# Tuning a minibinder against an alpha/beta hydrolase

The target is an alpha/beta hydrolase, or possibly one domain of it. Its binding site spans beta strands and neighbouring loops, where aromatic side chains lie among polar and charged ones.

Target sequence: MPTTTPITSYAVMYSANNFPPRIWLKNADKFIGQAVFVRNADPLPADNLTNGQVNLFYRLADFQHILDVLRHEQPVYLLFNGSGGGSENAIMTGSEMVGEGE

A 78-residue minibinder meets this site with two helices.

Starting binder: SKEEEDARDELLLEIAAQDIAFGRLMIAKNKAELEKVKDTDPEKAKELESKIYWLTGFLDNAIEMYAKTEKRLEERNQ

All structures and binding changes here come from computation, not experiment. Each variant mutates one binder residue and is compared with the parent, the best design so far.

## Helix 1 and the target's loops

Gln18 to Arg changes a helix 1 residue that rests on the target's Phe19. The variant is predicted to bind more strongly and becomes the parent. Arginine keeps that contact, while binder Ile15 leaves target Pro20. A positive charge near an aromatic ring can be favorable, which may explain the gain.

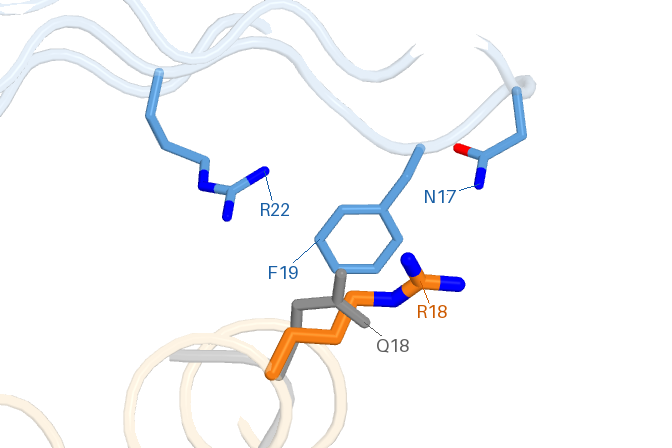
Gln18 to Arg, with the old side chain gray, the new one orange, and target Asn17, Phe19 and Arg22 blue. Here and below, any dashes link polar atoms that lie close in one sampled model; only those that persist from model to model count as bonds in the text.

Leu12 to Val shortens a side chain lying against the target's Pro45 and Phe57. Against the parent, it ties on predicted binding and is not kept. Valine reaches both partners, so a smaller hydrophobic group seems sufficient.

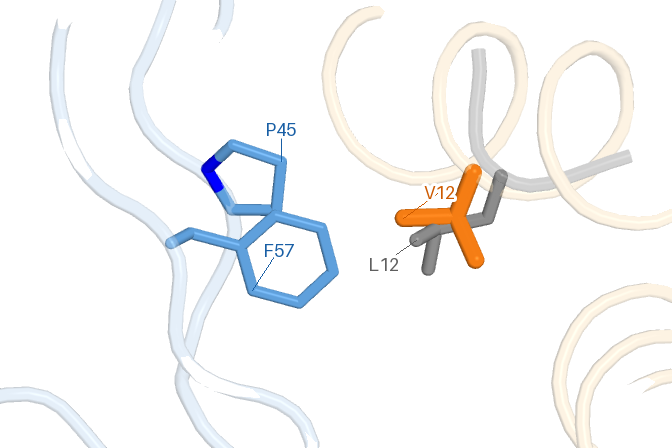
Leu12 to Val beside target Pro45 and Phe57.

## Both helices across the strands and loops

Trp54 to Gln replaces a helix 2 ring that contacts the target's Trp24, Lys26 and Phe31. Here, predicted binding gets far worse. No reliable bound arrangement emerges, so the new contacts are unknown, but glutamine presumably cannot replace tryptophan's broad, flat surface.

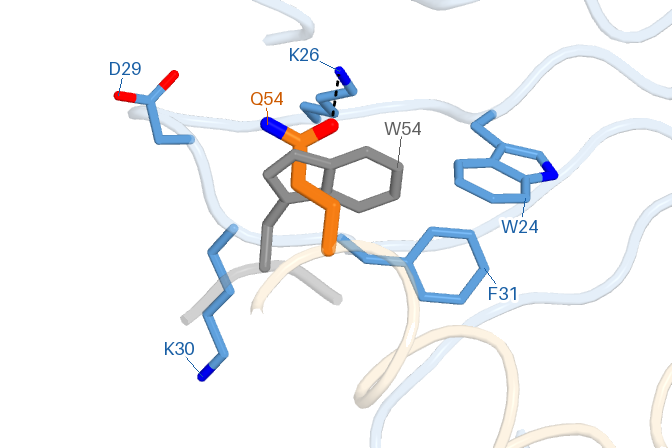
Trp54 to Gln near target Trp24, Lys26 and Phe31.

Leu11 to Trp enlarges a helix 1 residue touching the target's Val38 and Pro45. Its modelled binding parallels the parent's, and leucine stays. Tryptophan keeps both partners and adds target Pro20, Asp42 and Pro43, but binder Arg8 loses its hydrogen bond to the backbone of target Leu44. The gains and losses may cancel.

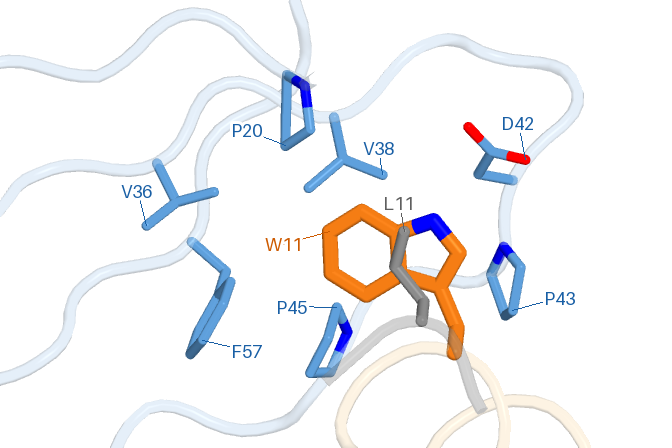
Leu11 to Trp among target Pro20, Val38, Asp42, Pro43 and Pro45.

Arg8 to Trp alters that same arginine, which in the parent makes the hydrogen bond and lies along the target's Pro43, Leu44 and Pro45. The variant is expected to bind far worse. It cannot be placed on the target with confidence. A rigid ring probably follows this loop less well than a flexible chain tipped with hydrogen bond donors.

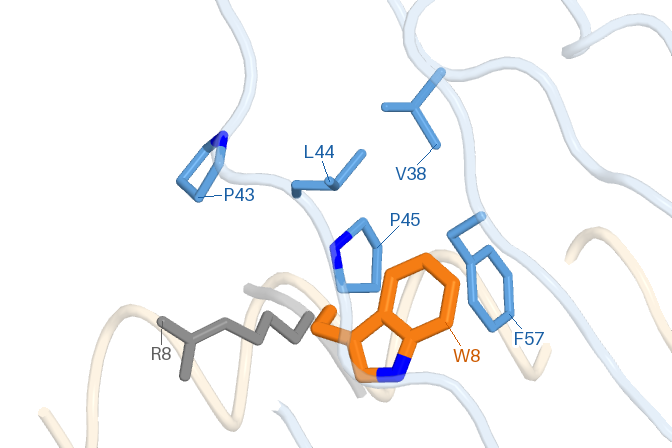
Arg8 to Trp beside target Pro43, Leu44 and Pro45.

Tyr53 to Phe removes the hydroxyl from a helix 2 ring leaning on the target's Asp29 and Lys30. The modelled interface binds about the same, so tyrosine remains. Phenylalanine keeps both contacts, suggesting that the ring matters more than the hydroxyl.

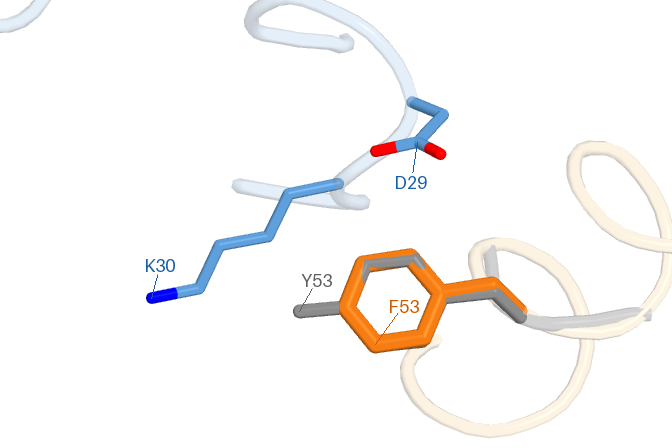
Tyr53 to Phe with target Asp29 and Lys30.

Trp54 to Tyr puts a different aromatic where the binder meets target Trp24, Lys26 and Phe31. The variant is predicted to bind far less strongly. Tyrosine still touches the latter two but loses Trp24. Together with the glutamine result, this suggests that the position needs tryptophan's full span.

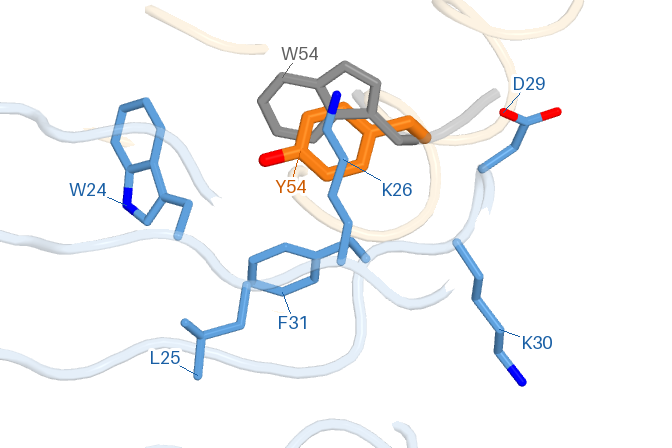
Trp54 to Tyr near target Trp24, Lys26 and Phe31.

Asp19 to Thr changes the helix 1 residue that forms a salt bridge with the target's Arg22. Against the parent, it loses heavily on computed binding. The complex is too uncertain to read contacts from. Threonine, branched close to the backbone, may be unable to bring a polar group within reach of the arginine.

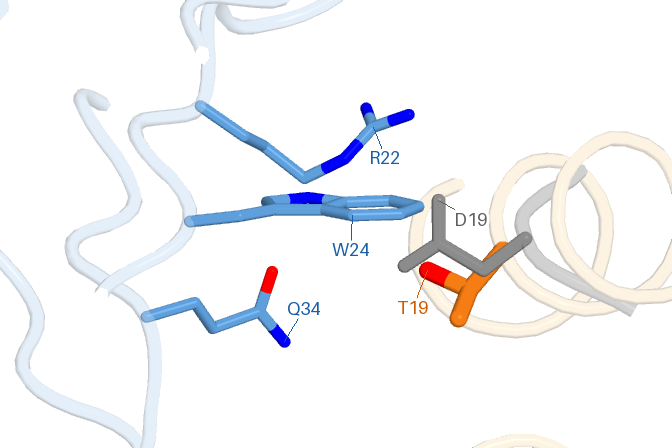
Asp19 to Thr with target Arg22, Trp24 and Gln34.

Tyr53 to Glu exchanges the ring beside target Asp29 and Lys30 for an acid. With this mutation, predicted binding gets much worse. Glutamate only grazes the lysine and leaves the aspartate. Since phenylalanine is tolerated, lost ring packing is a likely cause, perhaps compounded by repulsion between the acids.

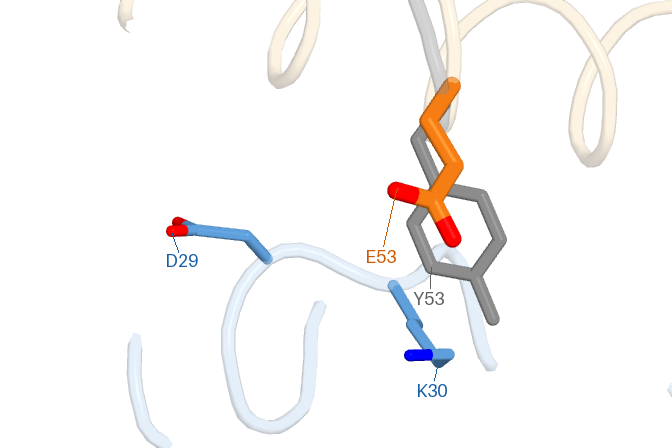
Tyr53 to Glu beside target Asp29 and Lys30.

Leu11 to Ser places a small polar group where leucine meets the target's Val38 and Pro45. Its modelled binding falls far below the parent's. Serine merely brushes target Pro43 and Pro45, and binder Arg8 loses its hydrogen bond to the loop. With leucine and tryptophan both accepted, this position appears to need hydrophobic bulk.

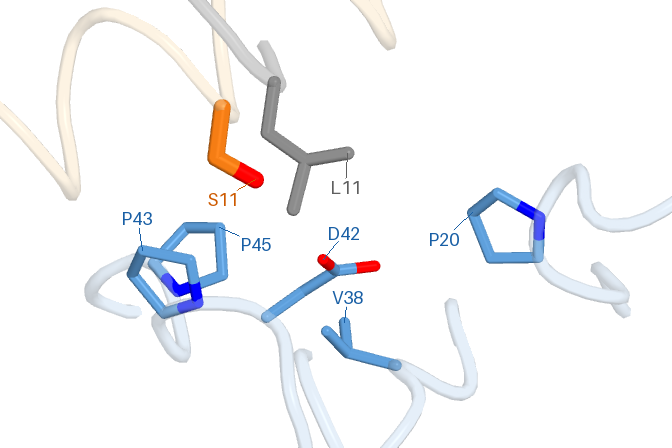
Leu11 to Ser near target Val38, Pro43 and Pro45.

## Around the target's Trp24

Phe58 to Leu swaps a helix 2 ring, seated against target Trp24 and Phe31, for an aliphatic side chain. The variant is expected to bind better and becomes the parent, with Arg18 retained. Leucine touches the same two residues, so the contacts alone do not explain the improvement.

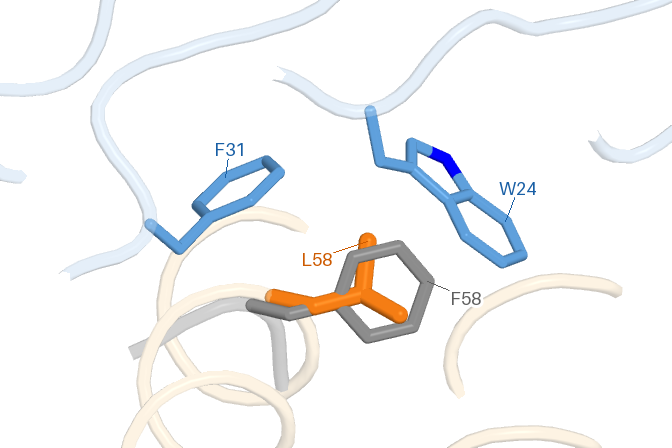
Phe58 to Leu with target Trp24 and Phe31.

Asp19 to Asn neutralizes the binder's half of the salt bridge with target Arg22 while keeping its shape. The modelled interface binds better, and this mutation also joins the parent. Asparagine hydrogen bonds to target Arg22 and Gln34 and lies against Trp24. Elsewhere, binder Ile15 reaches target Val36, and binder Asn61 trades its hydrogen bond to target Asn55 for bonds to Gln53 and the Thr50 backbone. Set beside the threonine result, this suggests that reach and hydrogen bonding matter more here than charge.

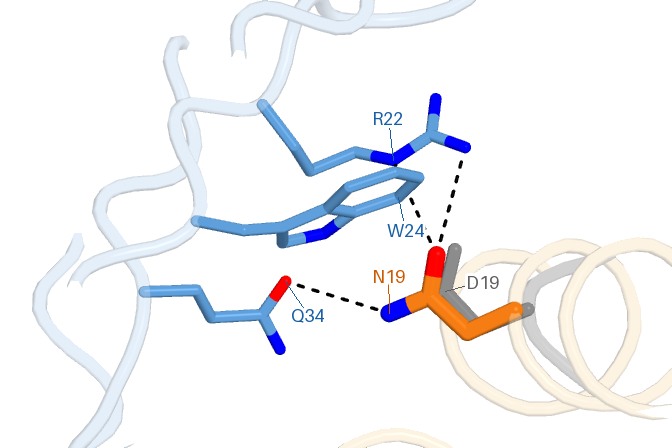
Asp19 to Asn among target Arg22, Trp24 and Gln34.

## Helix 2 along the polar rim

Gly57 to Val adds a side chain where the binder's backbone hydrogen bonds to the target's Gln53. The variant is predicted to bind far less strongly. Valine contacts target Phe31 and Gln53, but binder Asn61 and Glu64 lose hydrogen bonds, and binder Met65 leaves target Asn55. The added bulk may wedge this stretch of helix away from the surface.

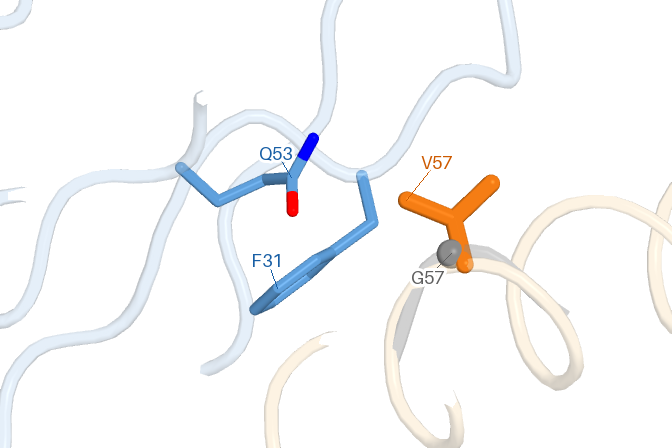
Gly57 to Val beside target Phe31 and Gln53.

Ser50 to Tyr enlarges a residue that hydrogen bonds to the target's Asp29. Against the parent, it loses on computed binding. Tyrosine rests on the aspartate without that bond, and the backbone bond from binder Gly57 to target Gln53 also disappears. A small hydroxyl side chain seems better placed to meet this acid.

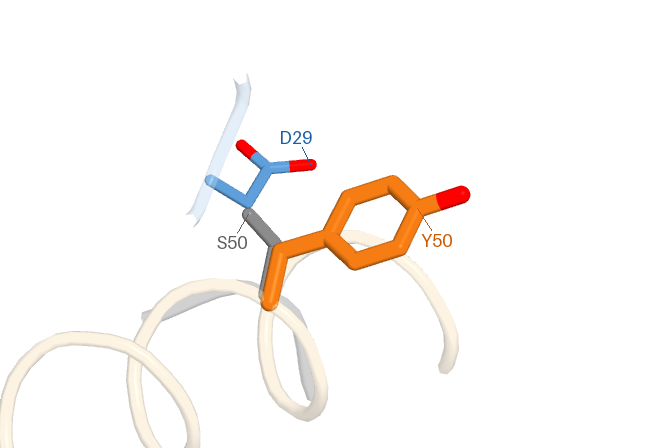
Ser50 to Tyr with target Asp29.

Lys68 to Glu reverses the charge of a residue that only skims the target's Leu49. Predicted binding stays about where it was, and lysine is retained. Glutamate makes a similarly faint contact with target Thr50, so the position is probably too peripheral for its charge to count.

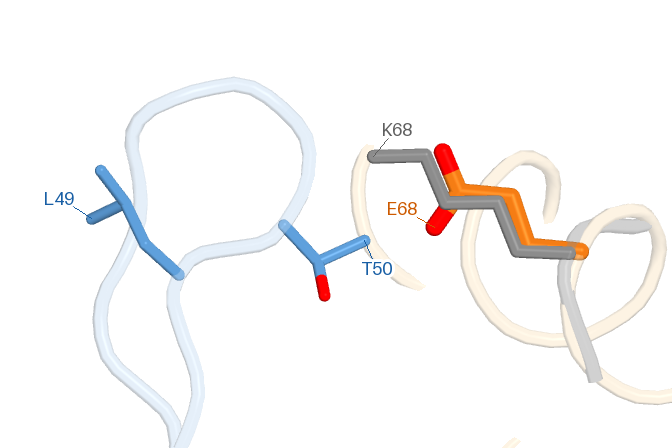
Lys68 to Glu near target Leu49 and Thr50.

Asn61 to Ser shortens a residue that touches target Phe31 and Gln53 and hydrogen bonds to Gln53 and the Thr50 backbone. Its modelled binding roughly matches the parent's, so asparagine stays. Serine gives up target Phe31, and binder Gly57 loses its backbone bond. Serine does preserve the position's own hydrogen bonds, which may be why it is tolerated.

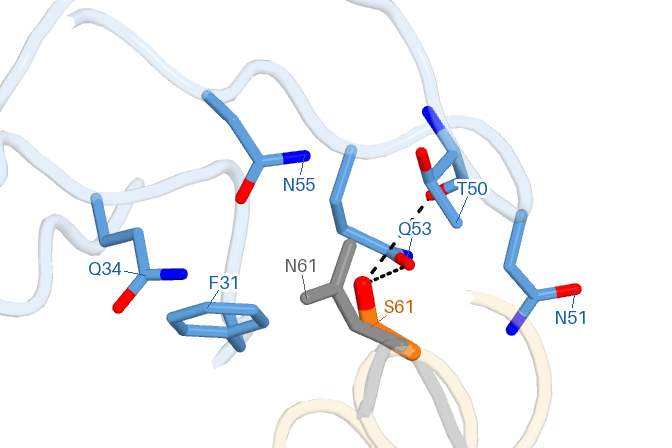
Asn61 to Ser among target Phe31, Thr50 and Gln53.

## The whole interface

The best design carries Gln18 to Arg, Asp19 to Asn and Phe58 to Leu. It is predicted to bind far better than the starting binder, and its interface is modelled with confidence.

Final binder: SKEEEDARDELLLEIAARNIAFGRLMIAKNKAELEKVKDTDPEKAKELESKIYWLTGLLDNAIEMYAKTEKRLEERNQ

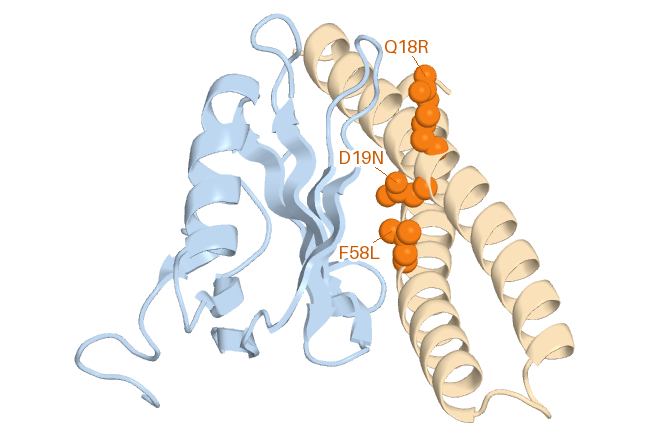
The final complex, with the target pale blue, the binder pale orange, and side chains that differ from the start as orange spheres.

On binder helix 1, the predictions favor Arg8 along the target's Pro43 to Pro45 loop and a substantial hydrophobic side chain at position 11, while either leucine or valine serves at 12. They prefer arginine at 18 against target Phe19, and asparagine at 19 to hydrogen bond with target Arg22 and Gln34.

On helix 2, they favor tryptophan at 54 and leucine at 58 against target Trp24 and Phe31, an aromatic ring at 53, serine at 50 and glycine at 57. Position 61 accepts either asparagine or serine as a hydrogen bonding partner, and 68 takes either charge.

The predictions argue against shrinking binder Trp54, putting serine at 11, threonine at 19 or glutamate at 53, and adding bulk at 8, 50 or 57. Extra contacts seem to offer little on this target when they cost existing hydrogen bonds.